The target is small ribosomal subunit protein bS16 from Clostridioides difficile, possibly a single domain of it: MAVKIRLKRMGANKKPFYRIVVADSRAPRDGKFIEEIGYYNPISEPKQVRINDEKAIKWLATGAQPTEVVKKLLVKNGVIEKFEASKQAK

The starting design is a 69-residue minibinder: HFSKEDREVIKAYNFTMKLVEESPGLSDDEIERRIAQFLRDNPQLEDLFFNFREARKKYEAIMERAANQ

Predicted complex (target, then binder):
């Protein structure tokens, strides 16, 4: 099952506000998604990124594949480190 | 006229502002592709790209210095 974690534009008037969403890669690319796990706004101040760590780790544990940009966001926000640590707790 | 370090800051700031300006006409996939390509071409700018407040602050300082010369 190919599940992706990707950016989806959700801002009014085509503003650069993106939600970070989990979507089935087999679904039509019309913006459908399974769950929101955060947001990213490249120019907002003071906070550009918010990620729900628990949701993100849950989907990563199922094998969901983040896009290249989303992976960088997950690394920078400490989510990948938490995910790797959770695997070692077993 | 700008130093190498200043040109890198300008590059990151300008990329973000251009992306914001052009994004209404781009698909979500195209936006991700442009960001990914920019970061592959400029790995040293990744931290600055994801910290727009810092990028803007540095950019403004550069422009202020240039205006005072």
């Amino acid at each position: 099952m190919a599940v992706k974690i990707r950016l989806k534009r959700m801002g009014a008037n085509k503003k650069p506000f993106y939600r970070i969403v989990v979507a089935d890669s087999r679904a039509p690319r019309d913006g459908k998604f399974i769950e929101e796990i955060g947001y990213y706004n490249p120019i907002s101040e003071p906070k550009q990124v918010r990620i729900n760590d628990e949701k993100a780790i849950k989907w990563l544990a199922t094998g969901a594949q983040p896009t290249e940009v989303v992976k960088k966001l997950l690394v920078k926000n400490g989510v990948i480190e938490k995910f790797e640590a959770s695997k070692q707790a077993k | 006229h700008f130093s190498k370090e200043d040109r890198e800051v300008i590059k990151a700031y300008n990329f973000t502002m251009k992306l914001v300006e052009e994004s209404p006409g781009l698909s979500d996939d195209e936006i991700e592709r442009r960001i990914a390509q920019f970061l592959r071409d400029n790995p040293q700018l990744e931290d600055l790209f994801f910290n727009f407040r810092e990028a803007r602050k540095k950019y403004e300082a550069i422009m202020e210095r240039a205006a005072n010369q």

Everything reported here, the structures as well as the binding effects, was computed; nothing was measured.

## Trial 1: Glu32Lys and Phe49Leu

The first candidate carried two substitutions in the binder, Glu32Lys in helix 2 and Phe49Leu in helix 3. Together they were strongly disfavored by the calculation, so the starting design remained the incumbent. In the incumbent, the side chain of Glu32 hydrogen-bonded to the backbone of target Leu7 and to target Thr67, and also packed against both residues. Phe49 made only slight contact with target Tyr40 and Gln48. The candidate had no reliably placed complex, so its new contacts cannot be read. Lysine replaces a negative charge with a positive one on a target rich in lysine and arginine, which may have contributed.

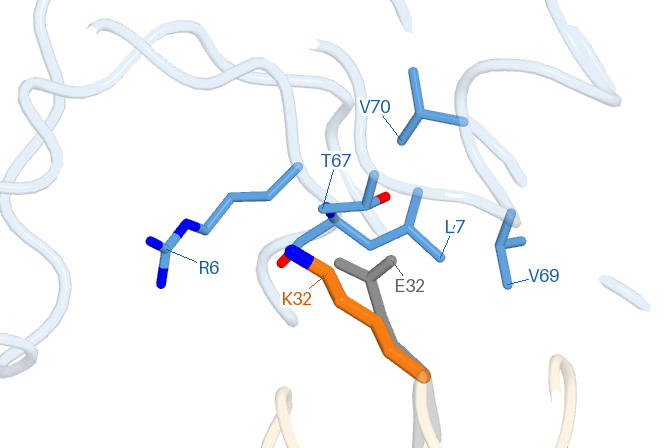
Glu32Lys laid onto the earlier design's pose, with the old side chain in gray, the new one in orange and target residues Arg6, Leu7, Thr67, Val69 and Val70 in blue. Throughout, dashed lines are the polar contacts of just the one model drawn; the discussion ignores those that don't recur across predictions.

## Trial 2: Thr16Leu and Ala36Ser

The next candidate combined Thr16Leu in helix 1 with Ala36Ser in helix 2. It was predicted to improve binding and became the new incumbent, so Leu16 and Ser36 were carried forward. Thr16 had grazed target Pro42 and Ile43, whereas Leu16 packed firmly on Ile43. Ala36 had packed on target Glu68; Ser36 kept that contact and added a hydrogen bond to the same residue. Elsewhere, binder Phe52 gained packing on target Glu45, while binder Asp28 came close to target Asp30, a pairing of like charges. A larger nonpolar side chain beside isoleucine and a polar one beside glutamate both make chemical sense, but the pair was tested together and the gain cannot be divided.

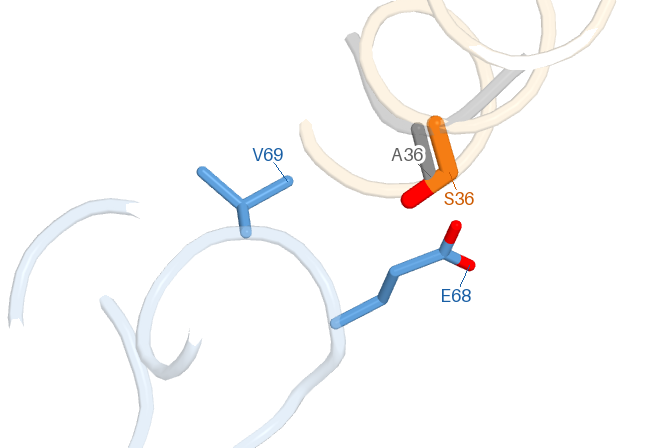
Ala36Ser in helix 2 of the binder, with target residues Glu68 and Val69.

## Trial 3: Leu39Tyr and Asn51Ser

Leu39Tyr, in helix 2, was paired with Asn51Ser, in the loop between helices 3 and 4. This candidate came out far behind in the prediction, and the incumbent stood. Leu39 had packed on target Lys72, presumably against the nonpolar part of that long side chain, while Asn51 had only brushed target Gln48. Tyrosine is bulkier than leucine and carries a polar hydroxyl, so a poorer fit at position 39 is plausible. The model did not settle on a dependable arrangement, however, and the contacts do not show which substitution mattered.

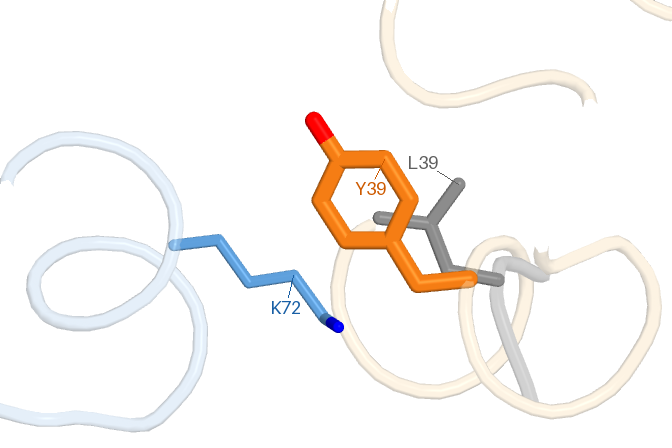
Leu39Tyr in helix 2 of the binder, beside target Lys72.

## Trial 4: Phe50Tyr and Asn51Asp

Here Phe50Tyr, near the end of helix 3, was joined by Asn51Asp in the adjoining loop. The pair was predicted to be strongly deleterious, and neither substitution was kept. Phe50 was among the broadest contacts in the incumbent, packing on target Tyr40, Lys72, Leu73 and Lys76. Asn51 touched target Gln48 only lightly. Tyrosine keeps the aromatic ring but adds a hydroxyl, which may sit poorly in a contact built on nonpolar packing. With no trustworthy pose for the candidate, that remains a guess, and Asn51Asp may share the blame.

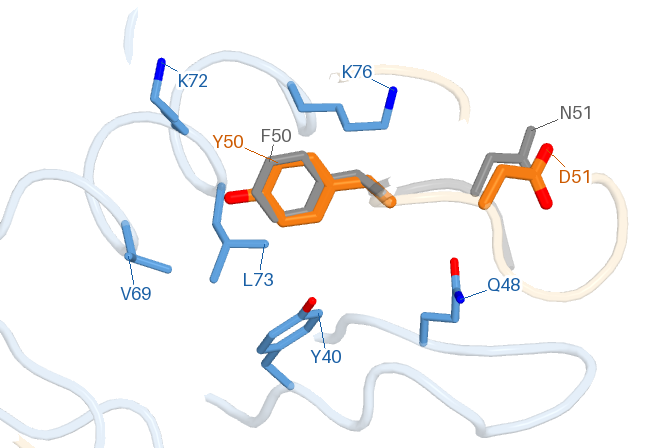
Phe50Tyr and Asn51Asp in the binder, with target residues Tyr40, Gln48, Val69, Lys72, Leu73 and Lys76.

## Trial 5: Pro24Phe and Glu46Ser

Pro24Phe, at the end of helix 1, was tried with Glu46Ser in helix 3. The calculation disfavored this candidate by a wide margin, leaving the incumbent unchanged. Pro24 had made marginal contact with target Arg9 and Asn13. Glu46 did much more: it packed on target Lys72 and Lys76 and formed salt bridges with both. Serine is short and uncharged, so it cannot replace those salt bridges. That is a likely source of harm, although the large phenylalanine at position 24 was not tested separately and the predicted complex was too uncertain to interpret.

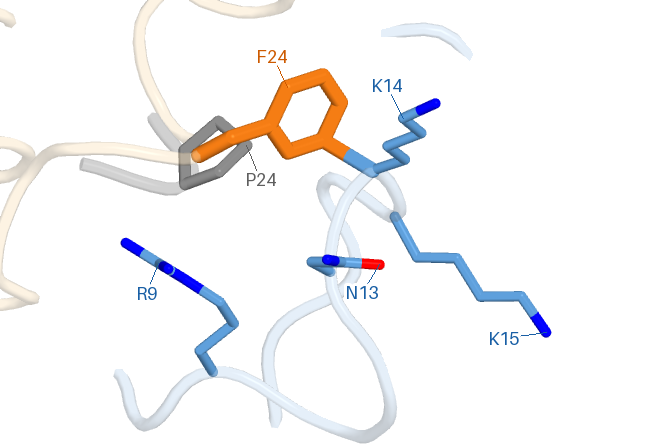
Pro24Phe at the end of helix 1 of the binder, with target residues Arg9, Asn13, Lys14 and Lys15.

## Trial 6: Ser36Ala and Phe52Tyr

This candidate returned position 36 to alanine and introduced Phe52Tyr at the start of helix 4. It was predicted to be neutral, and the incumbent kept both Ser36 and Phe52. Ala36 still packed on target Glu68 but lost serine's hydrogen bond. Tyr52 reproduced the contacts of Phe52: packing on target Ile43 and Glu45, and a hydrogen bond from the binder's backbone to target Gln48. The near-repulsion between binder Asp28 and target Asp30 also disappeared. The simplest reading is that neither substitution mattered much, though small opposing effects could have cancelled.

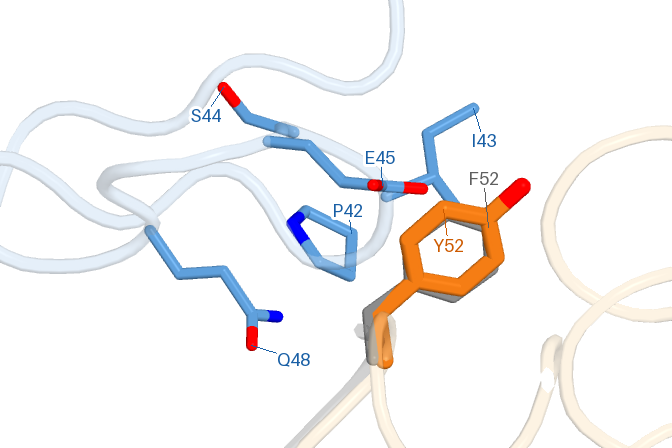
Phe52Tyr in helix 4 of the binder, with target residues Pro42, Ile43, Ser44, Glu45 and Gln48.

## Trial 7: Glu32Asp and Arg56Lys

Two charge-preserving substitutions came next, Glu32Asp in helix 2 and Arg56Lys in helix 4. Together they were predicted to impair binding, plainly but not drastically, and were not adopted. Asp32 kept the hydrogen bond to target Thr67 and packed on target Val69, but lost its hydrogen bond to the backbone of Leu7 and its packing there. Lys56 preserved the salt bridge with target Glu45. Farther away, binder Asp28 lost its salt bridge with target Arg9, and Ser36 its hydrogen bond to Glu68. Aspartate is one carbon shorter than glutamate, which may explain the lost reach to Leu7.

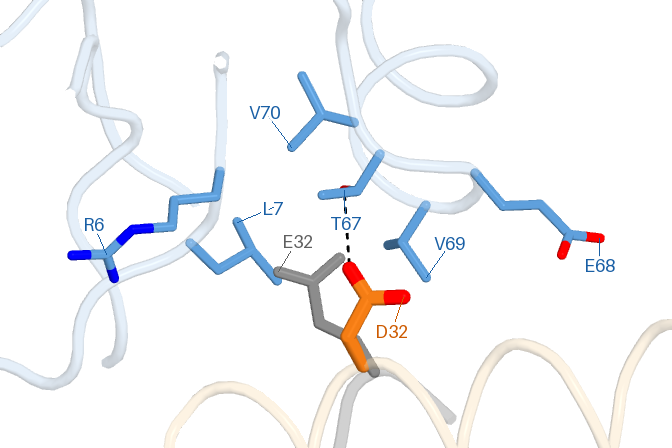
Glu32Asp in helix 2 of the binder, with target residues Arg6, Leu7, Thr67, Glu68, Val69 and Val70.

## Trial 8: Glu32Leu and Leu39Met

Both substitutions in this candidate, Glu32Leu and Leu39Met, lay in helix 2. They were expected to hurt binding badly, so Glu32 and Leu39 stayed. Leucine is similar in size to glutamate but cannot form the side-chain hydrogen bonds that Glu32 made to target Thr67 and the backbone of Leu7. That loss is a reasonable suspect. Methionine is also nonpolar, yet whether it could replace Leu39 against target Lys72 is unknown, since no pose was convincing enough to show either new side chain's contacts.

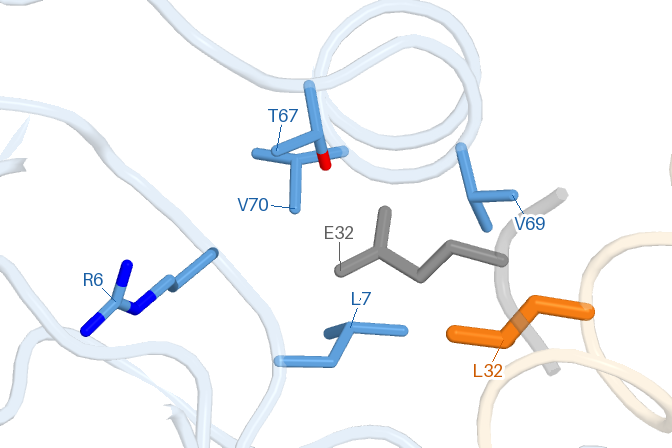
Glu32Leu in helix 2 of the binder, with target residues Arg6, Leu7, Thr67, Val69 and Val70.

## Trial 9: Glu32Lys and Glu46Lys

Glu32Lys returned, this time alongside Glu46Lys in helix 3. The candidate fell far behind the incumbent in the prediction and was set aside. Two acidic residues had become basic. At position 46 the difficulty is easy to see: Glu46 had paired with target Lys72 and Lys76, and a lysine there would present like charge to both. At position 32, the hydrogen-bonding glutamate was lost again. The modelled complex was unreliable, so the share owed to each substitution is open.

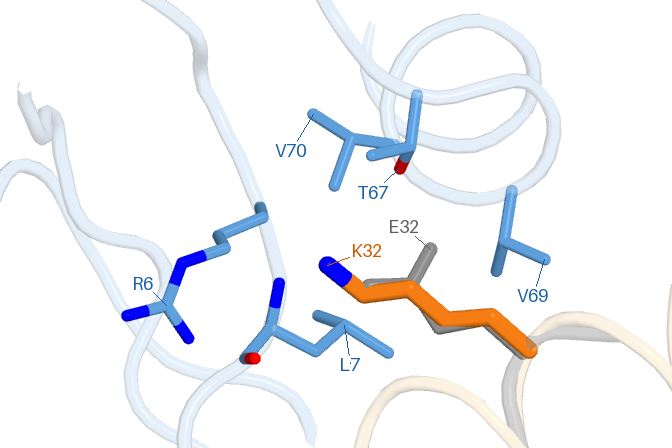
Glu32Lys laid onto the earlier design's pose, with target residues Arg6, Leu7, Thr67, Val69 and Val70.

## Trial 10: Ile35Val and Phe49Glu

Ile35Val, in helix 2, was combined with Phe49Glu, in helix 3. The calculation strongly disfavored the combination, and the incumbent was retained. Ile35 had packed on target Val69, and valine would offer a slightly smaller nonpolar surface. Phe49 had only skimmed target Tyr40, but its replacement by glutamate exchanged a large aromatic group for a charged one. The direct contacts lost seem too modest to account for so large a drop, and the uncertain pose offers no further explanation.

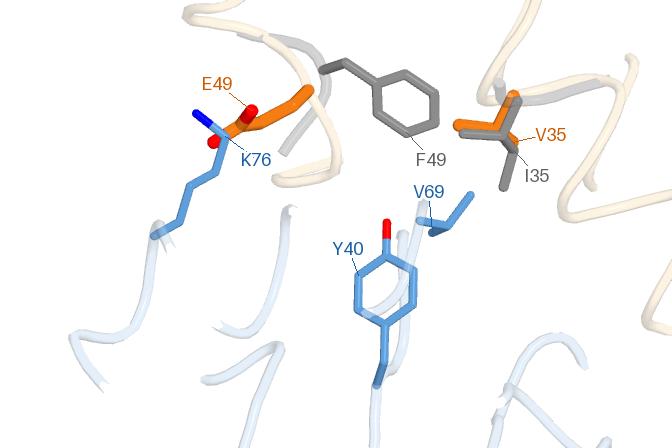
Ile35Val and Phe49Glu laid onto the earlier design's pose, with target residues Tyr40, Val69 and Lys76.

## Trial 11: Glu46Arg and Phe50Leu

Two helix 3 positions changed at once, through Glu46Arg and Phe50Leu. The result was predicted to be heavily deleterious, so both original residues remained. Arginine would set a positive charge near target Lys72 and Lys76, where Glu46 had formed salt bridges. Leucine is nonpolar but lacks the aromatic ring with which Phe50 covered target Tyr40, Lys72, Leu73 and Lys76. Either change could plausibly do harm; the model gave no firm placement from which to separate them.

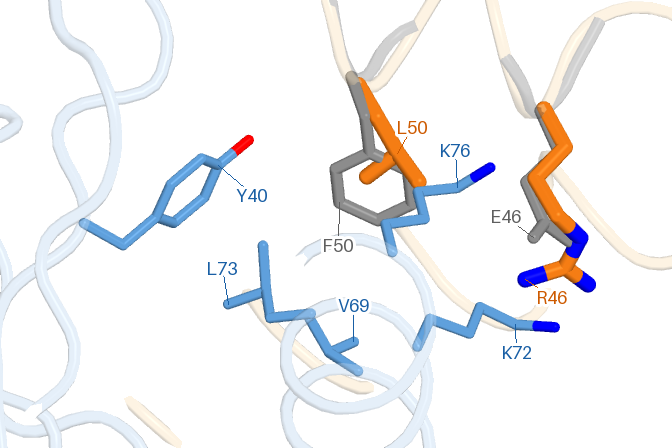
Glu46Arg and Phe50Leu laid onto the earlier design's pose, with target residues Tyr40, Val69, Lys72, Leu73 and Lys76.

## Trial 12: Glu46Asp and Arg56Gly

Glu46Asp in helix 3 accompanied Arg56Gly in helix 4. This candidate, too, was predicted to impair binding severely, and the incumbent held. Asp46 retained salt bridges with target Lys72 and Lys76 but no longer packed on them. Gly56, having no side chain to offer, lost the salt bridge with target Glu45. Other contacts shifted: binder Leu16 moved from target Ile43 to Pro42, Val20 lost Ile43, Asp28 exchanged Arg9 for Arg6, and Phe50 gained Val69. Charge alone at position 46 did not rescue the candidate, but the fault may lie with either substitution.

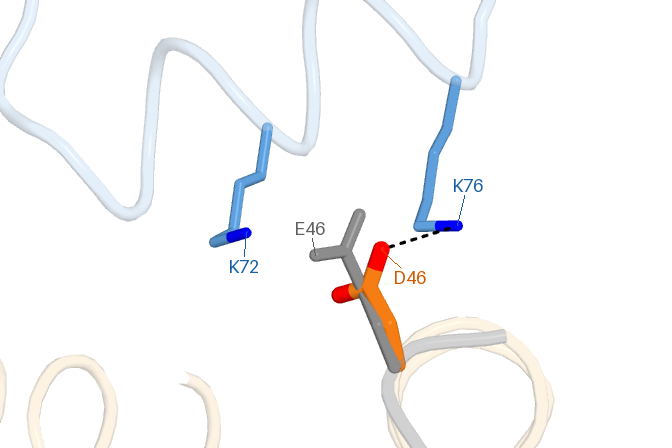
Glu46Asp in helix 3 of the binder, with target residues Lys72 and Lys76.

## Trial 13: Leu16Met and Phe50Leu

Leu16Met in helix 1 was tested with a second appearance of Phe50Leu. Binding was expected to suffer greatly, and neither substitution was carried forward. Leu16 had packed on target Ile43, a contact that methionine, also nonpolar, might in principle make. Phe50Leu again removed an aromatic ring from the broad contact with target Tyr40, Lys72, Leu73 and Lys76. Phe50Leu has now appeared in two heavily disfavored pairs, which raises suspicion without isolating it, and again no settled pose was available.

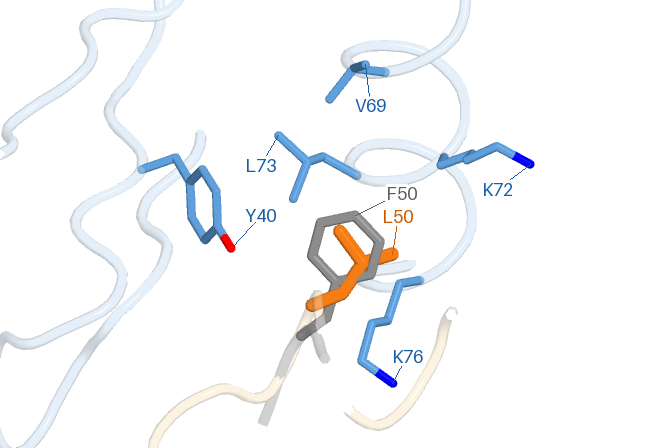
Phe50Leu in helix 3 of the binder, with target residues Tyr40, Val69, Lys72, Leu73 and Lys76.

## Trial 14: Glu32Phe and Glu46Tyr

In this candidate aromatic residues replaced two glutamates, through Glu32Phe and Glu46Tyr. It trailed the incumbent by a large margin in the prediction, and both glutamates stayed. Phenylalanine cannot make the side-chain hydrogen bonds that Glu32 made to target Thr67 and the Leu7 backbone. Tyrosine, normally uncharged, cannot replace the salt bridges of Glu46 with target Lys72 and Lys76. Those losses fit the result, although the model's doubtful placement hides what the new rings would touch.

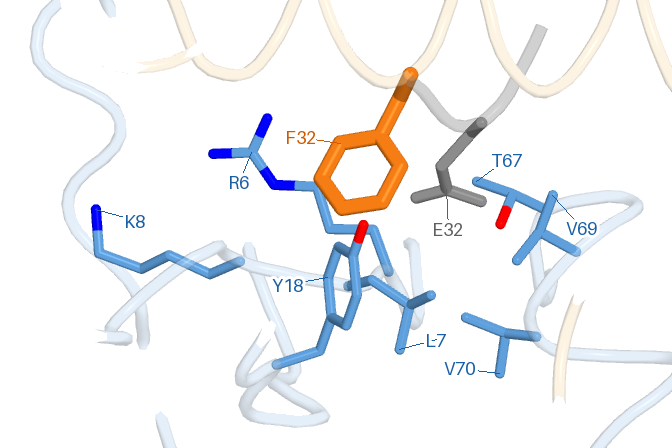
Glu32Phe in helix 2 of the binder, with target residues Arg6, Leu7, Lys8, Tyr18, Thr67, Val69 and Val70.

## Trial 15: Asp47Ser and Arg53Asn

Asp47Ser, in helix 3, was paired with Arg53Asn, in helix 4. The candidate was disfavored by the calculation, clearly though less severely than many others, and the incumbent was kept. Asp47 had formed a salt bridge with target Lys76; Ser47, uncharged, made no lasting contact with the target. Asn53 still packed on target Glu45, as Arg53 had. Nearby, binder Glu46 lost its packing and salt bridge with Lys76, and Phe52 lost its packing on Glu45. Weaker charge pairing around Lys76 is the likeliest explanation, with some doubt left by the second substitution.

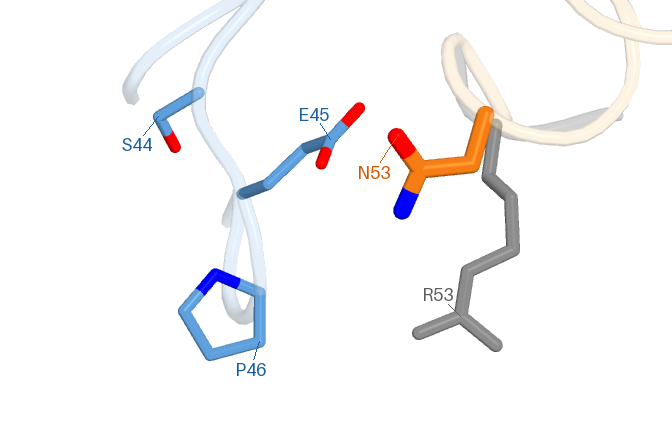
Arg53Asn in helix 4 of the binder, with target residues Ser44, Glu45 and Pro46.

## Trial 16: Ile31Val and Arg53His

Ile31Val in helix 2 and Arg53His in helix 4 made up this candidate. It came out ahead in the prediction and replaced the incumbent, carrying Val31 and His53 into the design. His53 packed on target Glu45, as Arg53 had, and added a hydrogen bond to it. Val31, smaller than isoleucine, gave up packing on target Tyr18 for slight contact with Tyr18 and Arg9. The closeness of binder Asp28 to target Asp30 was also relieved. The new hydrogen bond is the more obvious source of gain, but the two substitutions were never separated.

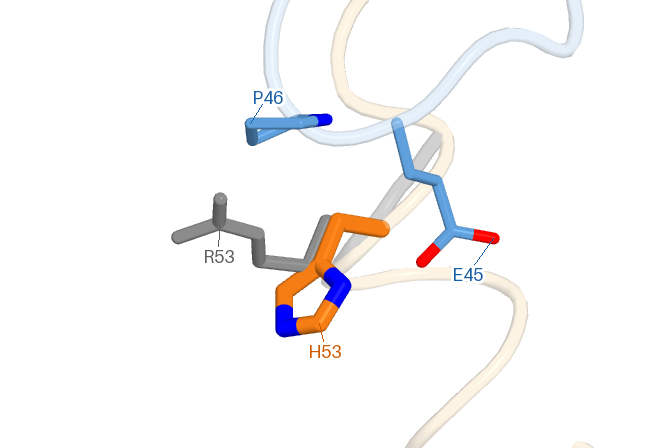
Arg53His in helix 4 of the binder, with target residues Glu45 and Pro46.

## The final design

This last incumbent was the best design overall, predicted to bind far better than the starting design. It differs by Thr16Leu, Ile31Val, Ala36Ser and Arg53His: HFSKEDREVIKAYNFLMKLVEESPGLSDDEVERRISQFLRDNPQLEDLFFNFHEARKKYEAIMERAANQ

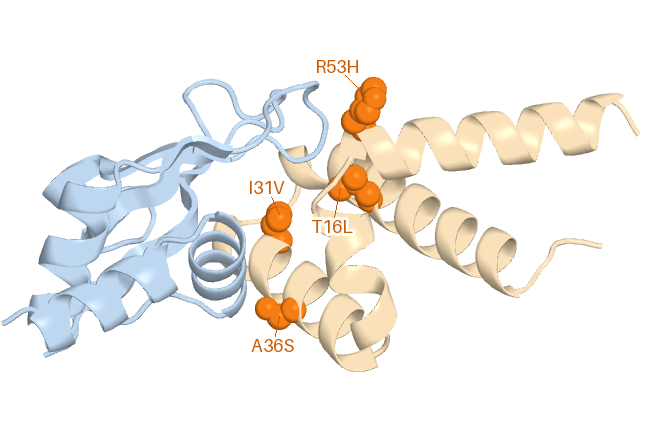
The whole final complex, with the target in pale blue, the binder in pale orange and the side chains that differ from the start shown as orange spheres.

## What this target wants from a binder

The predictions favor acidic side chains facing the target's lysines. Binder Glu46 serves Lys72 and Lys76, and Asp47 serves Lys76. Every replacement tried at position 46 sat in a heavily disfavored pair, including aspartate, which kept the charge. Glutamate is therefore the safest choice there, and basic residues are best avoided.

Position 32 favors glutamate, which can hydrogen-bond to both target Thr67 and the Leu7 backbone. Aspartate fared less badly than lysine, leucine or phenylalanine, but all were tested with partners.

Nonpolar packing matters too. The predictions favor keeping Phe50 against target Tyr40, Val69, Lys72, Leu73 and Lys76, and Leu39 against Lys72; no substitute tried at either position succeeded. Leu16, facing Ile43, belonged to an improved pair. Position 52 seems to tolerate either phenylalanine or tyrosine.

Around target Glu45, the favored partners are His53, which can hydrogen-bond, and a basic residue at position 56. Serine at position 36 can hydrogen-bond to target Glu68, but its benefit looks small or uncertain.

Above all, the predictions advise against removing charge partners or trimming the broad aromatic contact. Because every trial changed two residues, these are preferences to test one substitution at a time, not settled rules.